# Mutating a minibinder against a STAS/SEC14 domain protein

The target, from a STAS/SEC14 domain-containing protein of Thermodesulfobacteriota: MGATVRQESSGILVVNISGGLLKEEMDGIQAAAMKRFGPQENARVLVVIESDFRGWVGDEAWNDMSFFIEHGDKIAKIAIVGDPKWETRMLMFAGAGFRRAPVKYFASGRLNEAYAWLG

The starting minibinder, 75 residues long: MPYDVDAIVEASRRFFREKAREQLEAGYIDEAEAEDFLRLLEGWLEALREALSKMSPEEIFRLVDPKAARPGALQ

Co-folded model of the target and the binder:
Amino acid sequence: MGATVRQESSGILVVNISGGLLKEEMDGIQAAAMKRFGPQENARVLVVIESDFRGWVGDEAWNDMSFFIEHGDKIAKIAIVGDPKWETRMLMFAGAGFRRAPVKYFASGRLNEAYAWLG
Amino acid sequence: MPYDVDAIVEASRRFFREKAREQLEAGYIDEAEAEDFLRLLEGWLEALREALSKMSPEEIFRLVDPKAARPGALQ
């Protein structure tokens, strides 16, 4: 309900989040993304926060580092586009500031800049 | 030890506390939202500490920005 993933012809994985995001919805997105990871592929990821997004449902369930540990080195860059009010919490969940892959947040309306940054 | 887990966690705490302060000052979040984030941040950092403590130096090198492991990495 609150999350989808698709891969564009460019190779970019696009994740859309909306409404109240459930942890199992994000787990499903991550599982689908894992099927796209190859040994030579460094994924470029775009997260689009839709205008109807209301936040993360729950709190302690989101303290799950397993995807980062197991697959974090398969991600080259993460761009996030959304309302500035979500920036800090999104950056936290994306591991900004400590993960090797760069993470950058773009305000709504700057989608083209996010695509340009991803390359 | 080539990476200091406590340094990574503390650098991340400083980074996100400053980010939250910036958003509060800009008016993107209110005080209640900022306080809620800081509470969630502490739980998240504890999970990060636990995860990093179980990782080998090679795993940390692959996953973590080496600049984040040093005191003052976010200066």

The site on the target is a largely hydrophobic surface that includes Met65, Phe68, Ile69, Leu91, Met92, Phe93 and Phe98, bordered by charged residues such as Asp59, Asp73, Glu87 and Arg89. The binder meets it with three helices and their adjoining loops. All structures here are computed, and every verdict on binding comes from a prediction, not a measurement. Each variant is built on and compared with the template, the leading design at that point.

## Leu40→Gln + Glu59→Gln + Ala68→Val

What happens when two glutamines and a valine enter the starting design?

The variant is predicted to bind better and becomes the template. Binder Leu40 rests against target Asp59 and Arg89, whereas Gln40 hydrogen-bonds to both and touches Met92. An amide plausibly suits those charged neighbours better than a hydrocarbon, though its effect is not isolated. Binder Gln59 grazes target Ile69, and Val68 keeps alanine's contact with target Phe98.

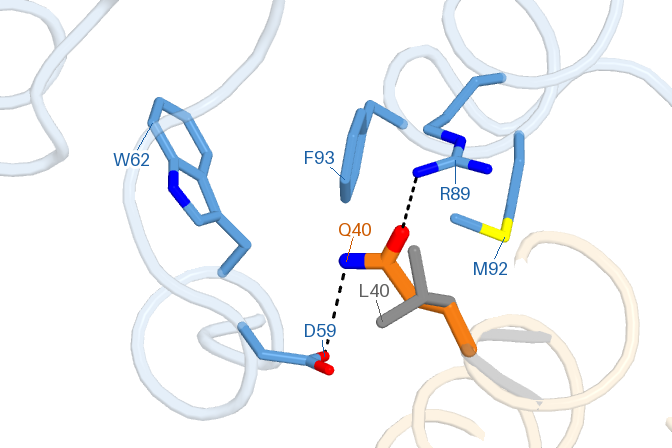
Leu40→Gln, with the old side chain gray, the new one orange, and target residues including Asp59, Arg89 and Met92 blue. Here and below, any dashes link polar atoms that lie close in one sampled model; the discussion ignores those that don't recur across predictions.

## Ile8→Tyr + Glu33→Asp + Arg62→Leu

How does trading an arginine for leucine play out alongside these other mutations?

This combination scores below the template and is dropped. Leucine cannot reproduce the salt bridge from binder Arg62 to target Asp73, a likely cost. Binder Tyr8 also loses a faint contact with target Phe98, and binder Trp44 loses its hydrogen bond to the backbone of target Met92.

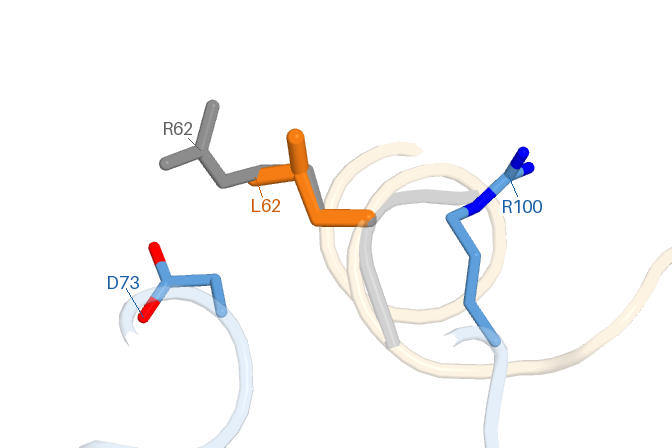
Arg62→Leu beside target Asp73 and Arg100.

## Glu33→Asp + Trp44→Phe + Ala47→Ser

What follows from these mutations along helix 2?

Predicted binding is about the same, so the template stays. Binder Phe44 gives up tryptophan's contact with target Trp62 and its hydrogen bond to Met92, but still meets Met65, Met92 and Phe93 and adds Phe98. A smaller aromatic ring seems adequate here. Binder Ser47 keeps alanine's partners, and Asp33 remains marginal.

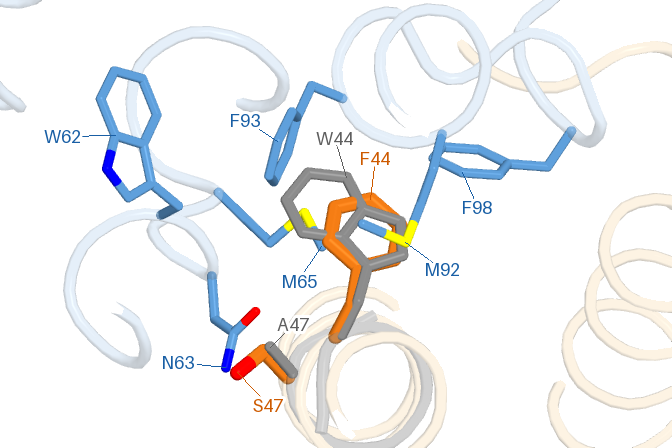
Trp44→Phe + Ala47→Ser near target Asn63, Met65, Met92 and Phe93.

## Ala20→Leu + Tyr28→Glu + Trp44→Phe

How does the same phenylalanine fare in different company?

The variant scores level with the template and is not adopted. Binder Phe44 again covers the target's hydrophobic patch. Binder Glu28 retains tyrosine's contact with target Pro84, although it brings a like charge near target Glu87. Binder Leu20, like alanine, only brushes target Thr88.

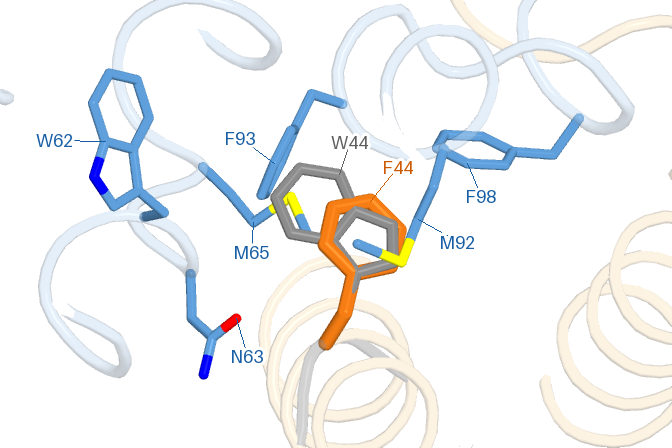
Trp44→Phe among target Met65, Met92, Phe93 and Phe98.

## Phe16→Trp + Arg39→Glu + Gln59→Gly

What do a larger ring, a reversed charge and a glycine do together?

They are expected to hurt, and the template stands. Binder Arg39 forms a salt bridge with target Asp59, which the negative Glu39 cannot replace. Binder Trp16 keeps phenylalanine's partners and adds target Thr88, but neighbouring binder Phe15 loses target Ala96. Glycine removes only a faint contact, making the lost bridge a more plausible cause.

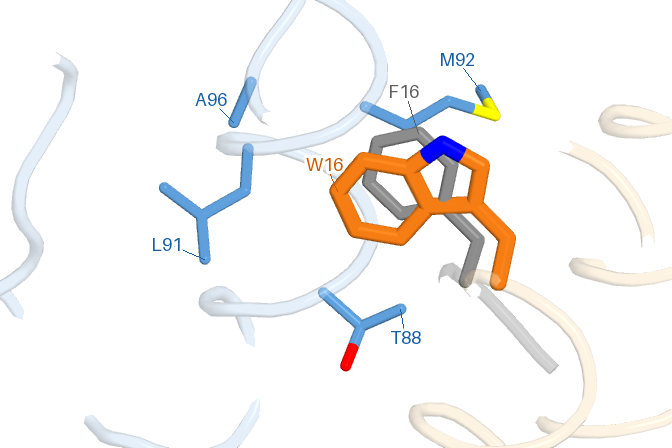
Phe16→Trp against target Thr88, Leu91, Met92 and Ala96.

## Lys19→Arg + Phe61→Thr + Asp65→Asn

How much do the side chains at these positions matter?

The prediction hardly moves, leaving the template in place. Binder positions 61 and 65 keep their backbone hydrogen bonds to target Arg100 and Phe98, respectively, which may explain why their side chains can vary. Binder Arg19 loses lysine's salt bridge to target Glu87 but gains a backbone hydrogen bond to Thr88.

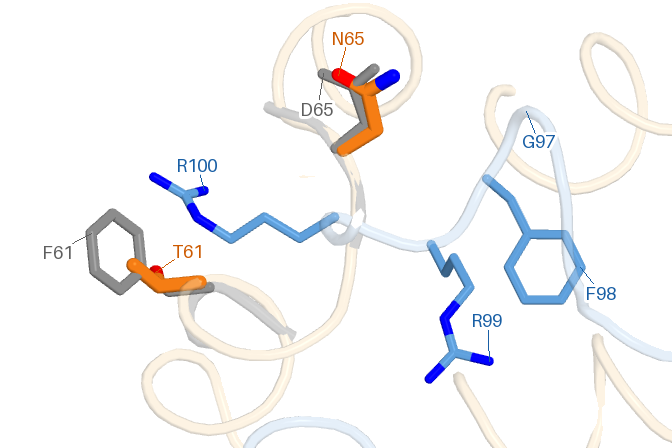
Asp65→Asn + Phe61→Thr along the target loop from Gly97 to Arg100.

## Phe16→Asn + Gln23→Asn + Lys54→Arg

What comes of two asparagines in helix 1 and an arginine in helix 2?

The mutations are predicted to boost binding, and all are carried into the new template. Binder Asn16 keeps target Met92 but gives up Leu91 and Ala96. Meanwhile binder Phe15 picks up target Leu91, and binder Ile8 and Ser12 settle against target Phe98. Binder Asn23 hydrogen-bonds to target Glu87 and Thr88, where glutamine reaches Thr88 and the Pro84 backbone. Binder Arg54 only skims target Ile69. Helix 1 may sit better overall, but no single mutation can take the credit.

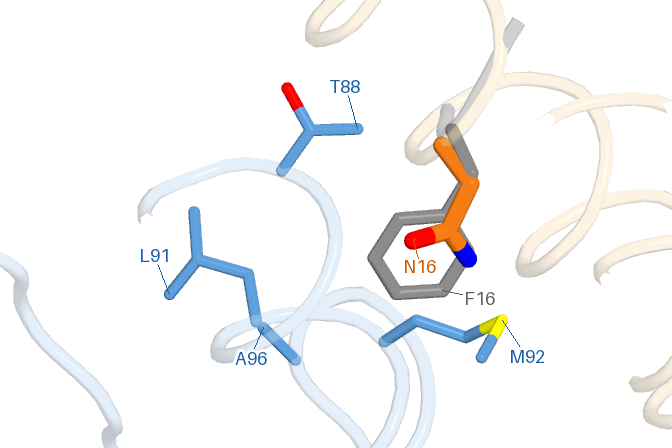
Phe16→Asn facing target Thr88, Leu91, Met92 and Ala96.

## Ile8→Thr + Lys19→Gly + Ala20→Leu

How does the design respond to this reshaping of helix 1?

It scores about the same, and the template is kept. Binder Thr8 has less contact with target Phe98 than isoleucine, and binder Gly19 loses the salt bridge to target Glu87. A backbone hydrogen bond from Gly19 to target Thr88 and a new bridge from binder Glu33 to target Lys85 may compensate.

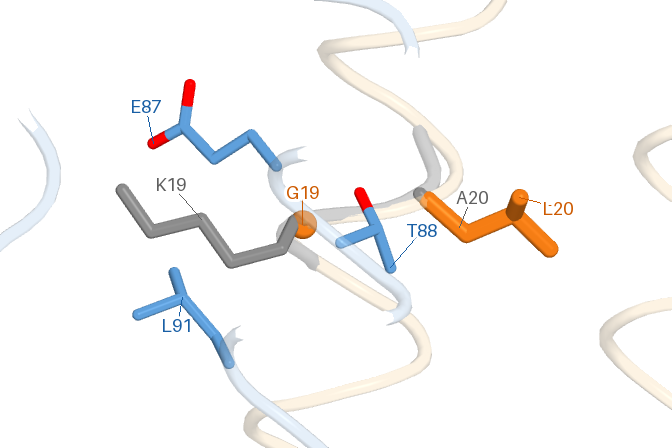
Lys19→Gly + Ala20→Leu near target Glu87, Thr88 and Leu91.

## Lys19→Arg + Ala47→Val + Leu63→Ala

What is the effect of one mutation in each helix?

The variant is predicted to bind worse and is set aside. Binder Leu63 lies against target Phe68, Ile69, Gly72 and Asp73; alanine retains only Phe68 and the backbone bond to Arg100. That thinner coverage probably contributes, as may the loss of binder Arg39's bridge to target Asp59. Binder Arg19 lacks the bridge to target Glu87, while binder Val47 keeps alanine's partners.

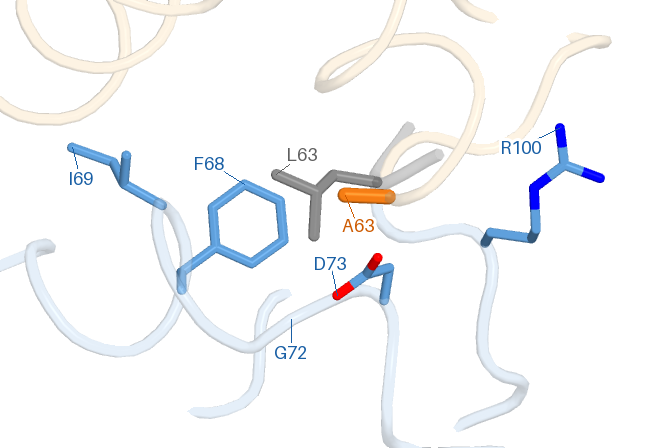
Leu63→Ala beside target Phe68, Ile69, Gly72 and Asp73.

## Tyr28→Phe + Leu41→Met + Arg54→Glu

Where do two conservative swaps and a charge reversal lead?

No clear change in binding is predicted, so the template remains. Binder Phe28 still meets target Pro84, suggesting that tyrosine's hydroxyl is dispensable, and binder Met41 takes over leucine's hydrophobic contact with target Met92. The reversal at binder position 54 removes only a glancing contact with target Ile69.

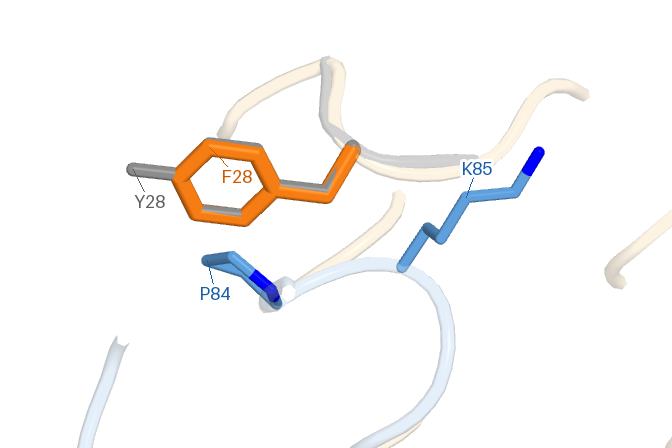
Tyr28→Phe next to target Pro84 and Lys85.

## Arg39→Gln + Ala47→Gly + Leu48→Tyr

How does helix 2 fare with glutamine, glycine and tyrosine?

This variant scores far below the template and is discarded. Binder Gln39 loses the salt bridge to target Asp59. Binder Gly47 loses target Asn63 and scarcely reaches Met65, and glycine may also destabilize the helix. Binder Tyr48 adds target Met65 to its Phe98 contact, but binder Ile8 and Val64 lose that phenylalanine, perhaps through crowding.

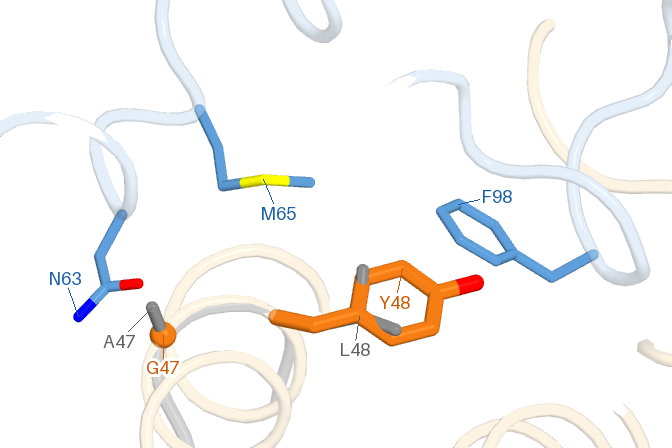
Leu48→Tyr + Ala47→Gly near target Asn63, Met65 and Phe98.

## Asn16→Phe + Leu41→Gln + Val64→Gln

What if phenylalanine returns while two aliphatic residues become glutamine?

Binding is predicted to diminish sharply, and the template is unchanged. Binder Phe16 regains target Leu91 and Ala96, but binder Ser12 and Phe15 lose target Phe98 and Leu91, respectively. Binder Gln41 still touches target Met92, and binder Gln64 still touches target Phe98. Both now press polar amides against hydrophobic side chains, probably shedding water without adequate compensation.

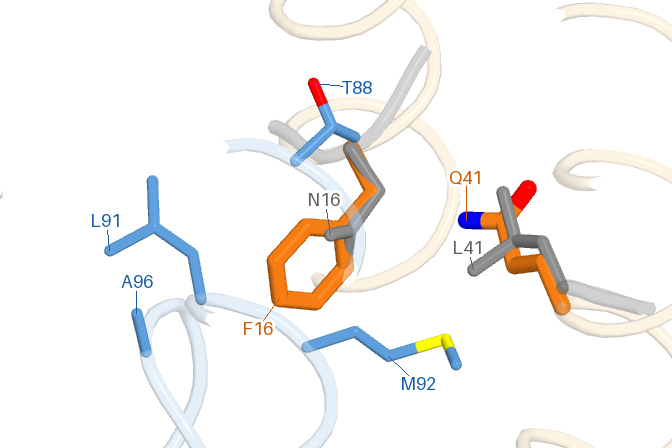
Asn16→Phe + Leu41→Gln around target Leu91, Met92 and Ala96.

## Ile29→Leu + Gln59→Glu + Val68→Lys

What do two loop mutations and a restored glutamate bring?

They are expected to make little difference and are not retained. Binder Leu29 has looser contact with target Lys85, binder Lys68 only grazes target Gly97 and Phe98, and binder Glu59 has no lasting partner. The contacts that fade here seem to contribute little.

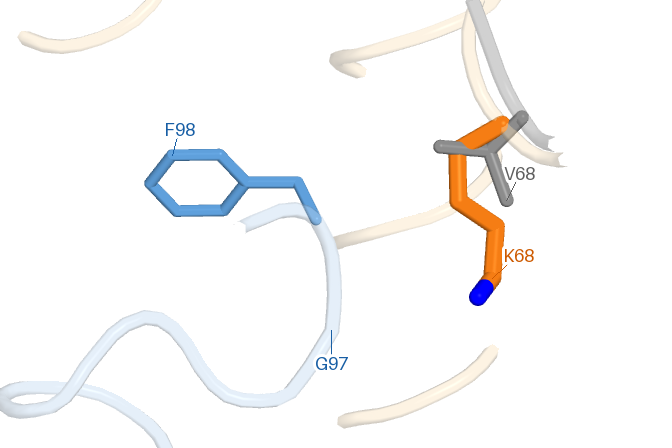
Val68→Lys beside target Gly97 and Phe98.

## Phe15→Leu + Asp36→Thr + Ala51→Leu

How do two leucines and a threonine compare with the residues they replace?

The variant is predicted to bind worse, so the template stays. Binder Leu15 keeps target Ala96 and Gly97 but no longer reaches Leu91. Binder Thr36 loses aspartate's salt bridge to target Arg89, and binder Arg39's bridge disappears too. Binder Leu51 keeps alanine's partners, so lost packing in helix 1 and lost charge pairing are the likelier explanations.

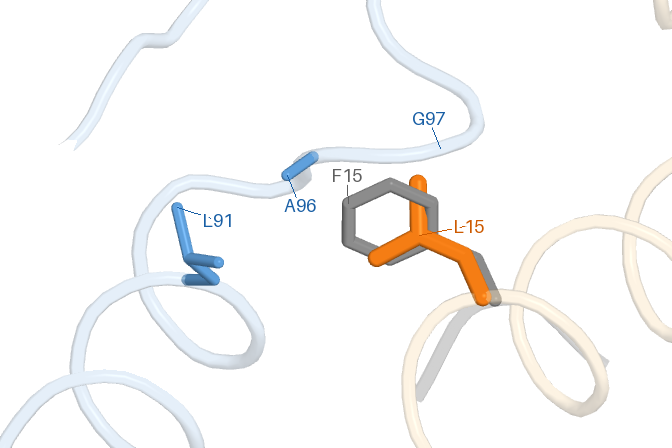
Phe15→Leu facing target Leu91, Ala96 and Gly97.

## Ser12→Ala + Tyr28→His + Leu63→Thr

What happens with threonine at position 63, joined by alanine and histidine?

The result is roughly a tie in predicted binding, and the template is kept. Binder Thr63 loses target Ile69 but holds Phe68, Gly72, Asp73 and the backbone bond to Arg100. It covers more of this patch than alanine, which may explain the different outcomes. Binder Ala12 and His28 preserve the contacts with target Phe98 and Pro84.

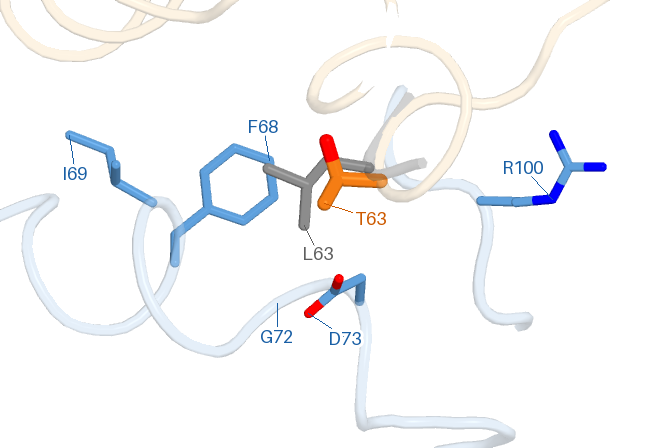
Leu63→Thr among target Phe68, Ile69, Gly72 and Asp73.

## Asn16→Gly + Asp36→Gln + Phe37→His

What results from putting glycine, glutamine and histidine at the interface?

These mutations are expected to hurt badly and are dropped. Binder Phe37 spans target Thr88, Arg89 and Met92, while the more polar histidine keeps only Thr88. Binder Gly16 also loses target Met92, and the salt bridges from binder positions 36 and 39 vanish. Uncovering the methionine while breaking charge pairs could account for the large decline.

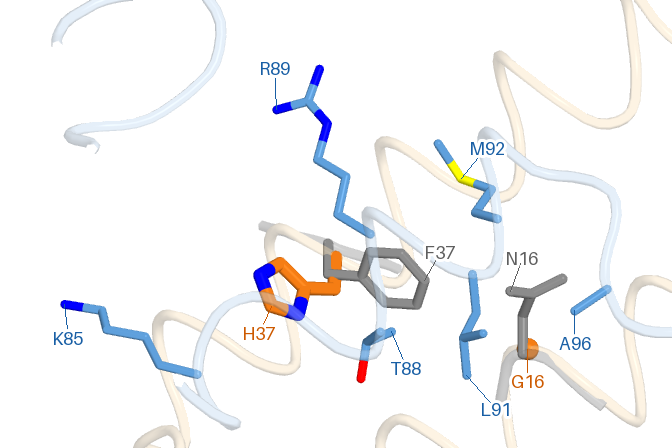
Phe37→His + Asn16→Gly near target Thr88, Arg89 and Met92.

## Asn16→Trp + Phe37→Tyr + Trp44→Ile

How does redistributing the aromatic side chains turn out?

The variant scores below the template and is not taken forward. Binder Ile44 lacks tryptophan's reach to target Met65 and Phe98, both of which phenylalanine can touch. Binder Trp16 adds target Phe98 and a hydrogen bond to the Ala96 backbone, yet binder Ile8, Phe15 and Lys19 lose contacts. Since binder Tyr37 keeps its predecessor's partners, the cost may lie at position 44, position 16 or both.

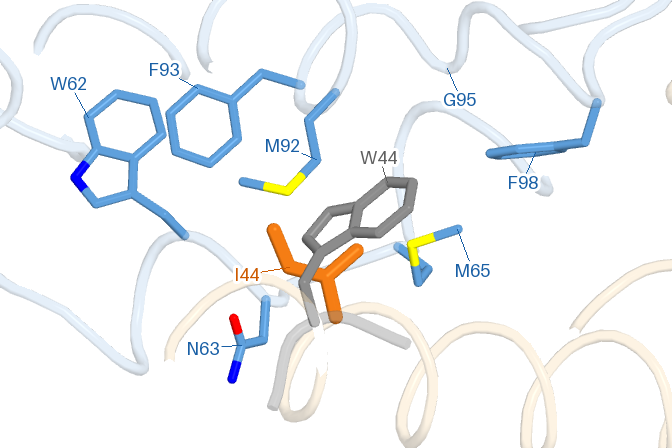
Trp44→Ile amid target Met65, Met92, Phe93 and Phe98.

## The resulting design and what the target wants

The best design overall: MPYDVDAIVEASRRFNREKARENLEAGYIDEAEAEDFLRQLEGWLEALREALSRMSPEQIFRLVDPKVARPGALQ

It carries Phe16→Asn + Gln23→Asn + Leu40→Gln + Lys54→Arg + Glu59→Gln + Ala68→Val and is predicted to bind far better than the start, with a confidently modelled interface.

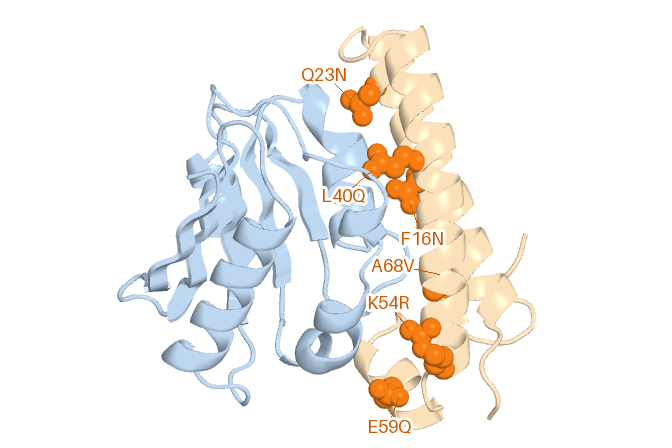
The final complex, with the target pale blue, the binder pale orange and the mutated side chains as orange spheres.

Because the mutations come in groups, preferences at single positions are inferences. The predictions favor a hydrophobic centre over target Met65, Leu91, Met92, Phe93 and Phe98. On the binder, that means tryptophan or phenylalanine at 44, phenylalanine at 15 and 37, leucine or methionine at 41, and aliphatic residues at 48 and 64. At binder position 63, leucine or threonine covers the patch around target Phe68.

Around that centre, they favor complementary charges: binder Asp36 with target Arg89, binder Arg39 with target Asp59, and binder Arg62 with target Asp73. Every variant that loses the Arg39 bridge scores below its template. Amides at binder positions 16, 23 and 40 accompany the predicted gains, while 28, 61 and 65 accept varied side chains, the last two probably because they bond through the backbone.

The predictions argue against breaking those charge pairs, putting a bulky aromatic at binder position 16, introducing histidine at 37 or glutamine at 41 and 64, and trimming 16 or 47 to glycine or 63 to alanine.